# Side-chain swaps in a minibinder against a Weeksellaceae T9SS protein

An arginine stands out from one loop of the target, the T9SS C-terminal target domain-containing protein from Weeksellaceae, offering both a charge and a long packing surface. The site also includes aromatic and acidic residues.

Target sequence: MNRIIILLLFISGFSFGQNTEFFSDSKTIIKPGKYKINITQKNNKTESVVSFNLLRKSGSNWSKIQSGSFKKQTDFPLLVTTDEDLNNDGYNDLKISYAQAARGANEIEKLFVFNPKKQKLTEIINSQEYPNLHYNARRNCITSYMFYGGNVTYFLNIKQNKLEGFGKVEFSNDSIYSYKIKNKREILLKKEAYKSNDGAVFFSNFDPVEE

Starting 67-residue minibinder: SQLEQDRYFFSLAVIYLRFLLEKGASKERVKARARKFIKIVRDFKAETGEEAVNSLIEQLKEIVEVK

A model of the two together, with the target as the first chain:
């Protein structure tokens, strides 16, 4: 009899595992002080749902101009970046944690780029193909760092609603391979022997002639 | 082996987070990711018994404490 009562108490404790995470920013998103992003992540045992509202300041008030939502990997916290201008157009963009791979070494994000003409965030539909996205000031582009057994640095531009690669540097099997990417074809620029004590090399440029 | 590959990924993740701090990425974002990595590495240790990852957990704790 006591085991049945204990089991029922554990069943009613299942709602204990549900939680809500919240993020809000109006200091850096898009243009400081002109926009606000409100993000809610609702976590359940099997999935997490992210919802966002974009607001624009009108006088002393905020008006909602966009909403969106997506599902993501459970047990992955809400991590948001609002202070990075990924296409260098003077408007900060939005990155939201989405998934992970390689035991968490590869963070995959949903990426939304602000379109000032349309006054909306545009989803970059292939951002899941490129982990660890960051703005690279040296090349005025986006870099992706991918780990798999060696590591790859991709050099990317935003073209409409997609990331498009133009360069790649791979460290694998004690060698560095530098590529130009043109029309989705990888053209090897250089191969050189290289040993790394920690097994990773991070690159800020892909063209050995321009280094 | 799969155990060696997983330890390798954890060490790469630590090196990458330090790289992000050096490049001036958001400290709070890096710390939050480090806290997630600690959970992942602890779960791996409990699953496999690999004591060698203790030093990685300590390095991740150092990242969490960055001022």
């Amino acid at each position: 009899m006591n085991r049945i009562i204990i089991l029922l108490l554990f069943i009613s404790g299942f709602s204990f595992g549900q939680n809500t995470e919240f993020f809000s920013d109006s200091k850096t998103i898009i243009k400081p002080g002109k926009y606000k992003i409100n993000i809610t992540q609702k976590n359940n045992k099997t999935e997490s749902v992210v919802s966002f509202n974009l607001l624009r300041k009108s006088g002393s008030n905020w008006s909602k101009i966009q909403s969106g939502s997506f599902k993501k990997q459970t047990d992955f916290p809400l991590l948001v970046t609002t202070d990075e201008d990924l296409n260098n157009d003077g408007y900060n963009d939005l990155k939201i944690s989405y998934a992970q791979a390689a035991r968490g070494a590869n963070e995959i994000e949903k990426l939304f780029v602000f379109n000032p003409k349309k006054q909306k965030l545009t989803e970059i539909i292939n951002s899941q193909e490129y982990p660890n996205l960051h703005y690279n000031a040296r090349r005025n582009c986006i870099t992706s760092y991918m780990f798999y057994g060696g590591n790859v640095t991709y050099f990317l531009n935003i073209k409409q609603n997609k990331l498009e690669g133009f360069g790649k540097v791979e460290f694998s099997n004690d060698s560095i391979y530098s590529y130009k990417i043109k029309n989705k074809r990888e053209i090897l620029l250089k191969k050189e022997a290289y040993k790394s004590n920690d097994g990773a090399v991070f690159f800020s440029n892909f063209d050995p002639v321009e280094e | 082996s799969q155990l060696e590959q997983d330890r390798y990924f954890f060490s790469l993740a630590v090196i990458y987070l330090r790289f992000l701090l050096e490049k001036g990425a958001s400290k709070e974002r890096v710390k939050a990711r480090a806290r997630k990595f600690i959970k992942i590495v602890r779960d791996f240790k409990a699953e496999t018994g690999e004591e060698a990852v203790n030093s990685l957990i300590e390095q991740l704790k150092e990242i969490v404490e960055v001022k």

That arginine is the target's Arg103. All structures and outcomes here are predictions, with no measurements behind them. Swaps always name binder residues, and each design is compared with the baseline, the best design so far.

## Design 1: L20Y + R33K

What happens with tyrosine at position 20 in helix 1 and lysine at 33 in helix 2?

Result: Predicted affinity falls. Binder Leu20 rests against target His134, while binder Arg33 pairs with target Glu107 and hydrogen-bonds to Asn132 and the Ala105 backbone. Lysine keeps the charge but probably cannot reproduce that network. The variant has no reliable placement, so its contacts are unknown.

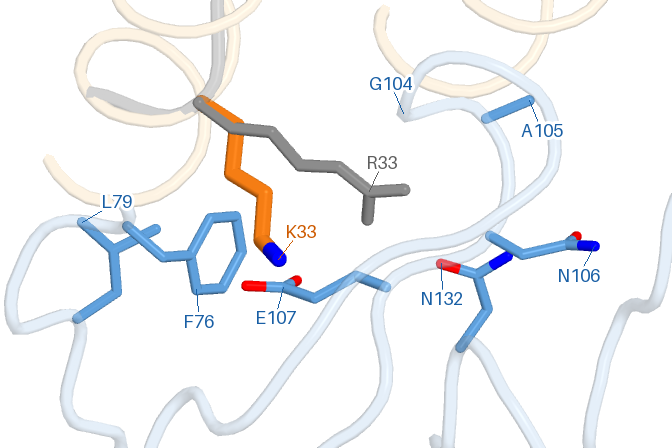
R33K overlaid on the baseline pose near target Ala105, Glu107 and Asn132, with the old side chain gray, the new one orange and target residues blue. Dashes in these pictures mark polar contacts in a single prediction; the text goes by what most predictions agree on, which may be fewer bonds.

## Design 2: D6Y + Y8Q

How do tyrosine and glutamine fare early in helix 1?

Result: They are predicted to destabilize the complex. Binder Asp6 forms a salt bridge with target Arg103, and binder Tyr8 lies against target Gly149. The new binding geometry is uncertain, but losing the charge or the flat ring could each matter.

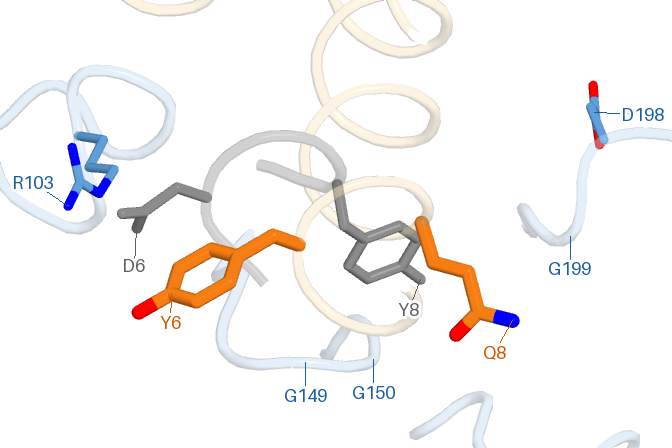
D6Y + Y8Q with target Arg103, Gly149 and Gly150.

## Design 3: F10R + F19Q

What if two helix 1 phenylalanines become polar?

Result: Predicted affinity falls sharply, and no dependable pose emerges. In the baseline, Phe10 meets target Arg103, and Phe19 meets target Tyr145 and Phe202. Both rings go, and the incoming arginine may repel Arg103, though neither swap is tested alone.

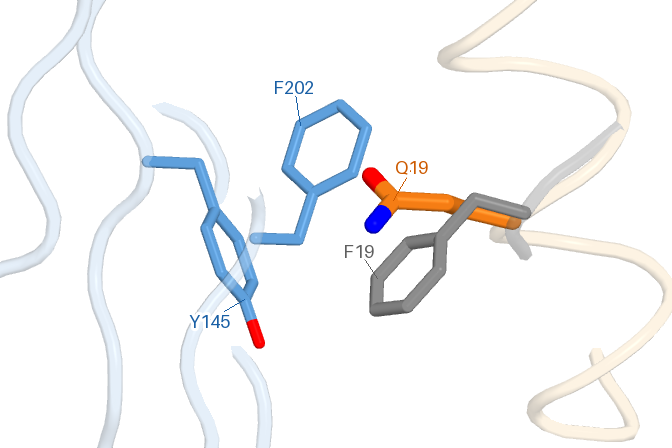
F19Q overlaid on the baseline pose beside target Tyr145 and Phe202.

## Design 4: R29K + F37W

How does helix 2 respond to a different cation and a larger ring?

Result: The pair is expected to reduce affinity. Binder Arg29 bridges target Glu107 and Glu109 and hydrogen-bonds to Thr81, while binder Phe37 sits against target Gly104. Lysine may span those partners poorly and tryptophan may crowd the loop, but the variant's position is unresolved.

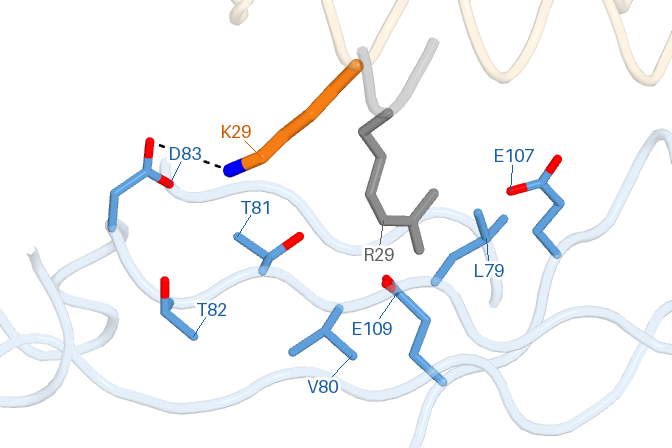
R29K among target Thr81, Glu107 and Glu109.

## Design 5: F10E + L12Y

What follows from putting glutamate and tyrosine into helix 1?

Result: The combination is predicted to be damaging. Binder Phe10 gives up the ring that touches target Arg103, and binder Leu12, next to target Phe147, becomes bulkier. Glutamate could in principle pair with arginine, but no trustworthy pose supports that.

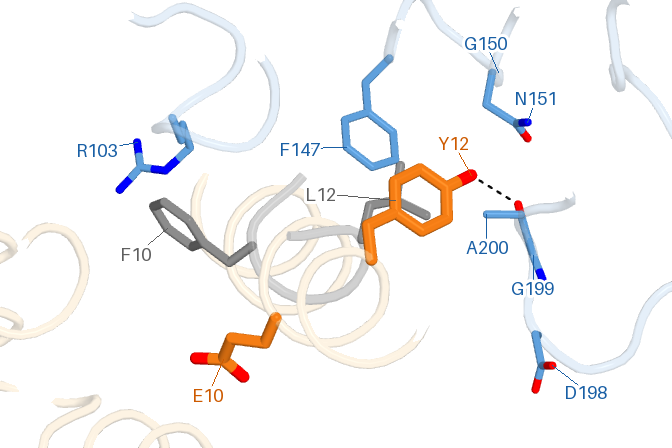
F10E + L12Y with target Arg103, Phe147 and Ala200.

## Design 6: F9K + R33N

What do lysine in helix 1 and asparagine in helix 2 do together?

Result: They are predicted to destabilize the complex severely, leaving its arrangement unclear. Binder Phe9 nestles among target Ala102, Arg103 and Tyr148, where a positive charge seems ill suited. Binder Asn33 lacks the charge and reach that arginine brings to target Glu107.

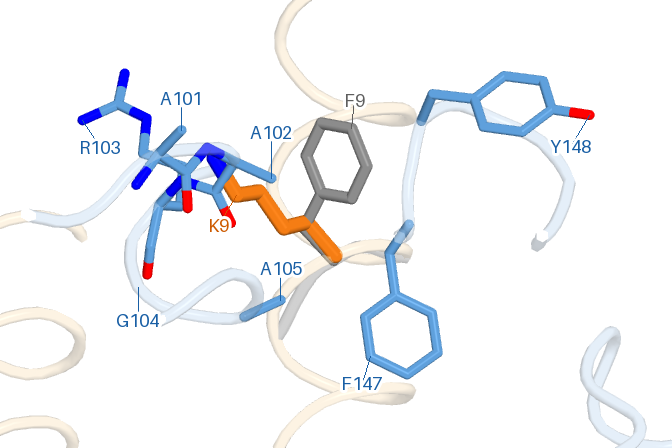
F9K overlaid on the baseline pose near target Ala102, Arg103 and Tyr148.

## Design 7: L20Q + R33P

What about glutamine at position 20 and proline at 33?

Result: Affinity is expected to drop, and the binder cannot be placed with confidence. Proline cannot supply binder Arg33's polar bonds and may distort helix 2, while glutamine replaces a hydrophobic neighbour of target His134. The starting design is still the baseline.

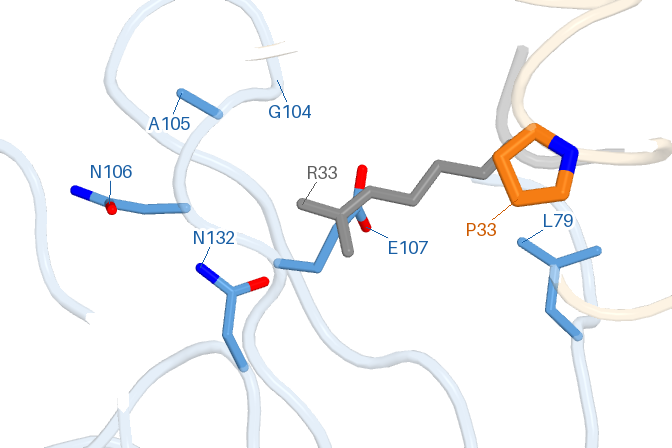
R33P beside target Ala105, Glu107 and Asn132.

## Design 8: I15L + F37Q

What happens with leucine in helix 1 and glutamine in helix 2?

Result: Predicted affinity rises greatly, and both swaps enter the baseline. Binder Leu15 touches target Asp198 and Phe202, as isoleucine does. Binder Gln37 keeps the contact with target Gly104 and adds a hydrogen bond to the Arg103 backbone. An amide plausibly suits this loop better than a ring, although leucine may share the credit.

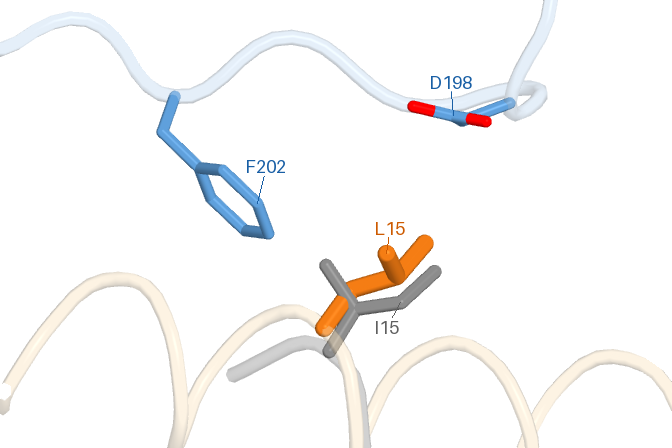
I15L against target Asp198 and Phe202.

## Design 9: L12M + Y16T

How do a flexible methionine and a small threonine fare midway along helix 1?

Result: They are predicted to be advantageous and are carried forward. Binder Met12 retains leucine's contacts with target Phe147 and Ala200. Binder Thr16 keeps target Asn132 and Phe202 but loses Tyr145, Phe147 and the hydrogen bond to His134.

Elsewhere, binder Tyr8 gains a hydrogen bond to the target's Gly150 backbone, and binder Phe9 and Lys23 reach target Ala105 and His134, respectively. Binder Arg29 loses its bond to target Thr81. The binder may be settling differently.

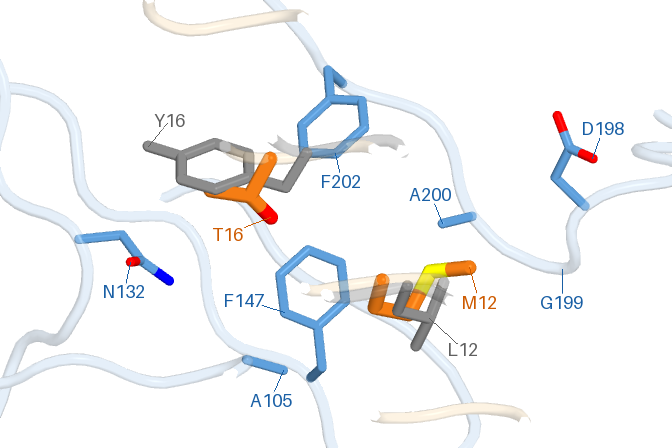
L12M + Y16T with target Asn132, Phe147, Ala200 and Phe202.

## Design 10: S26K + Q37N

What if the binder's loop takes a lysine and the amide at 37 shortens?

Result: This is expected to reduce affinity. Binder Lys26 meets target Asp83 more fully than serine, and binder Ile40 reaches target Arg103. However, binder Asn37 loses the Arg103 backbone bond, and binder Arg33 loses its bonds to target Gly104 and Ala105. Asparagine may be too short here.

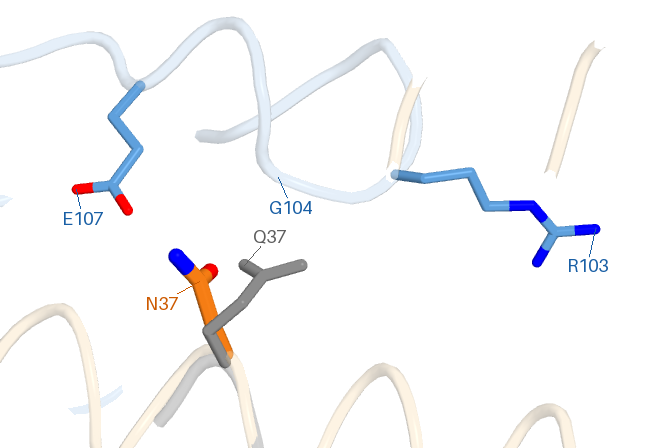
Q37N near target Arg103 and Gly104.

## Design 11: S26N + K36A

What do asparagine in the loop and alanine in helix 2 bring?

Result: They are predicted to stabilize the complex and join the baseline. Where serine only grazes target Asp83, binder Asn26 hydrogen-bonds to it. Binder Ala36 keeps target Pro77 but gives up lysine's Phe76 contact, Gln100 hydrogen bond and Glu107 salt bridge.

Binder Ile40 gains target Arg103, while binder Thr16 and Lys23 ease away from target Asn132 and His134. The new loop bond may outweigh these losses, or lysine may be an awkward fit.

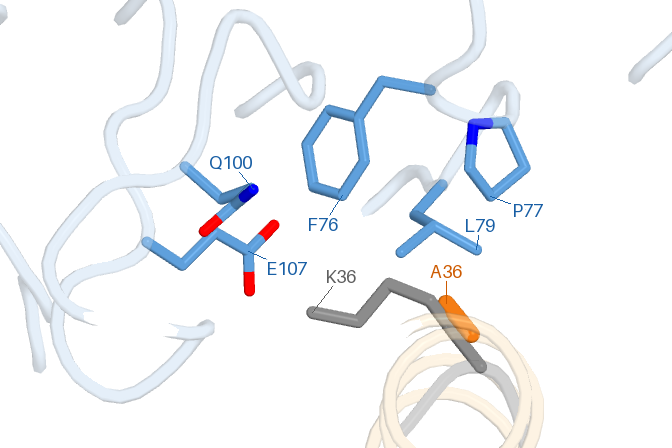
K36A with target Phe76, Pro77, Gln100 and Glu107.

## Design 12: R18Q + F19W

How does helix 1 take adjacent glutamine and tryptophan?

Result: The swaps are predicted to be tolerated, with no clear gain, so the baseline stays. Neither residue at binder position 18 steadily touches the target. Binder Trp19 preserves packing with target Tyr145 and Phe202, and its added hydrogen bond to Tyr145 brings no evident benefit.

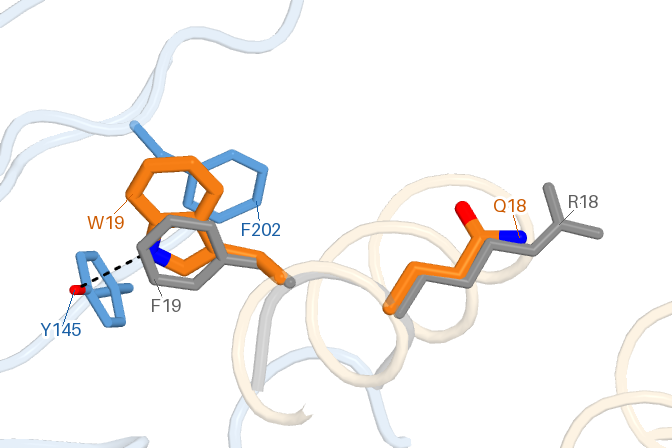
R18Q + F19W with target Tyr145 and Phe202.

## Design 13: F19K + K23Y

What if a ring and a charge trade places in helix 1?

Result: Predicted affinity is about level, and the swaps are not kept. Binder Lys19 loses steady contact with target Tyr145 and Phe202. Binder Tyr23 makes a backbone hydrogen bond to target His134, and binder Thr16 regains target Asn132. These may compensate, or the ring at 19 may be dispensable here.

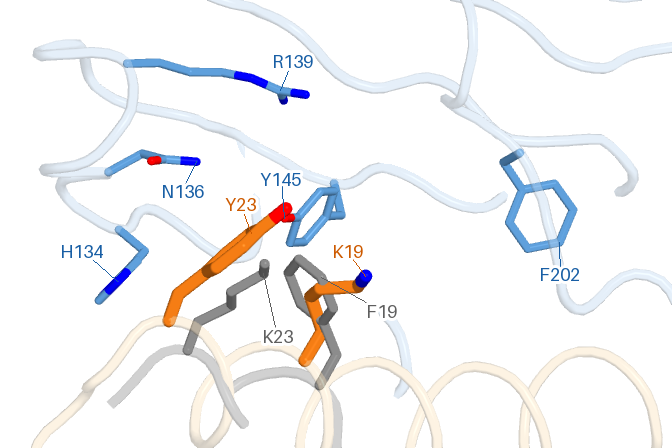
F19K + K23Y near target His134, Tyr145 and Phe202.

## Design 14: T16Y + K23N

What happens when tyrosine returns to 16, with asparagine at 23?

Result: Expected affinity hardly moves, and the baseline stands. Binder Tyr16 keeps target Phe202, adds packing with Asn132, Tyr145 and Phe147, and bonds to the Asn132 backbone. Binder Asn23 only brushes target His134 and Ser204. The richer contacts do not explain the flat outcome.

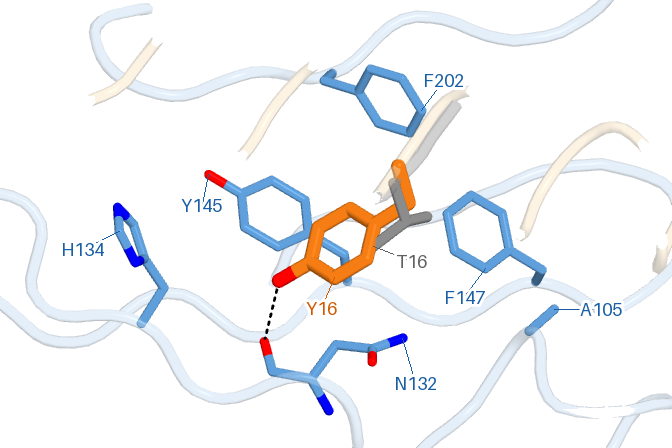
T16Y among target Asn132, Tyr145, Phe147 and Phe202.

## Design 15: N26K + R29F

How do lysine in the loop and phenylalanine in helix 2 fare?

Result: They are predicted to be damaging. Binder Lys26 touches target Asp83 without asparagine's hydrogen bond. Binder Phe29 forfeits the salt bridges to target Glu107 and Glu109 and the Thr81 bond, and binder Arg33 loses its bond to target Ala105. A neutral ring seems a poor match for this acidic patch.

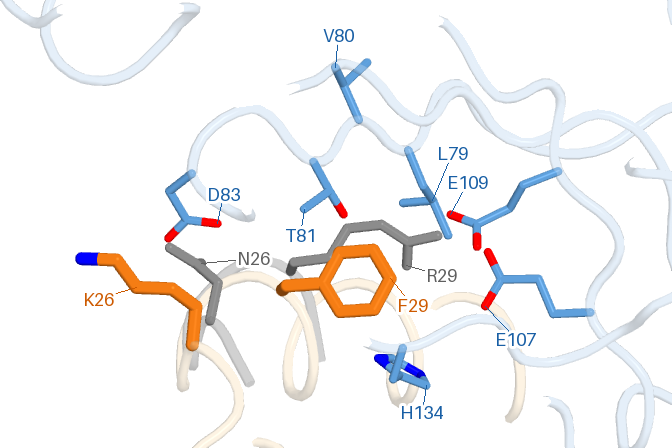
N26K + R29F with target Thr81, Asp83, Glu107 and Glu109.

## Design 16: F19Y + R29I

What follows from tyrosine at 19 and isoleucine at 29?

Result: Predicted affinity falls. Binder Tyr19 keeps phenylalanine's partners, but Ile29 merely skims target Val80 and Thr81, without arginine's salt bridges. Binder Arg33 loses its bonds to the target backbone and binder Ala36 leaves target Pro77, although binder Thr16 regains target Asn132. Losing the arginine is the likelier cause.

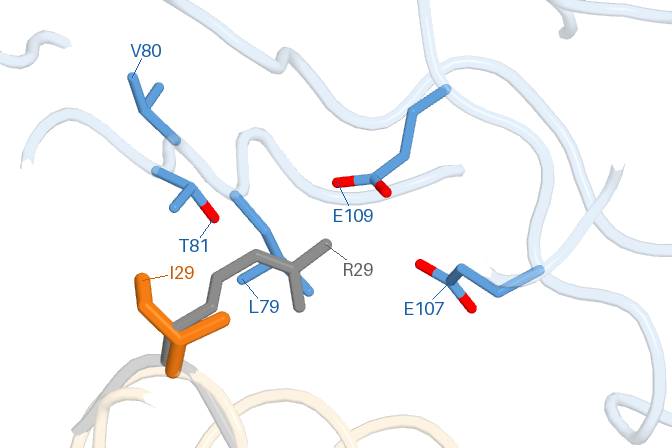
R29I near target Val80, Thr81, Glu107 and Glu109.

## L12M + I15L + Y16T + S26N + K36A + F37Q

Design 11, which carries all these swaps, is the best overall, with predicted affinity far above that of the start.

Its sequence: SQLEQDRYFFSMAVLTLRFLLEKGANKERVKARARAQIKIVRDFKAETGEEAVNSLIEQLKEIVEVK

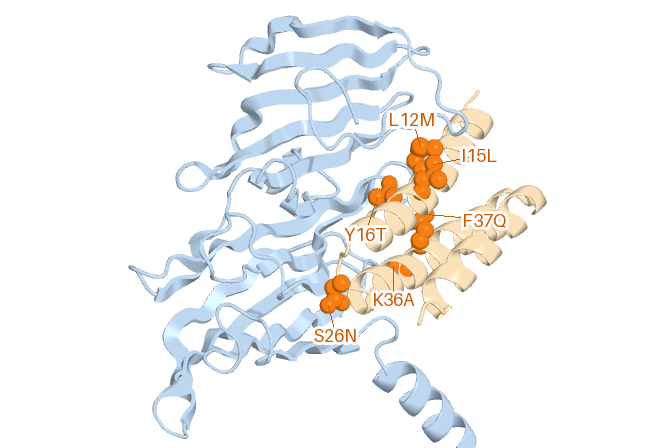
The whole final complex, with the target pale blue, the binder pale orange and side chains that differ from the start as orange spheres.

## What this target wants from a binder

The predictions favor surrounding target Arg103 with an acid at binder position 6, hydrophobic side chains at 9, 10, 40 and 44, and a glutamine at 37 that reaches its backbone. They favor arginines at binder positions 29 and 33 for the patch around target Glu107 and Glu109, and asparagine at 26 for target Asp83, alongside a small alanine at 36.

On helix 1, binder Tyr8 meets target Gly149 and Gly150, while the hydrophobic binder residues Met12, Leu15 and Leu20 cover target Phe147, Phe202 and His134, respectively. Binder positions 16, 18, 19 and 23 appear more permissive.

The predictions argue against replacing either interface arginine, putting charges at 9 or 10, or combining lysine at 26 with a shorter amide at 37. Because the swaps come in pairs, each single-position preference remains an inference.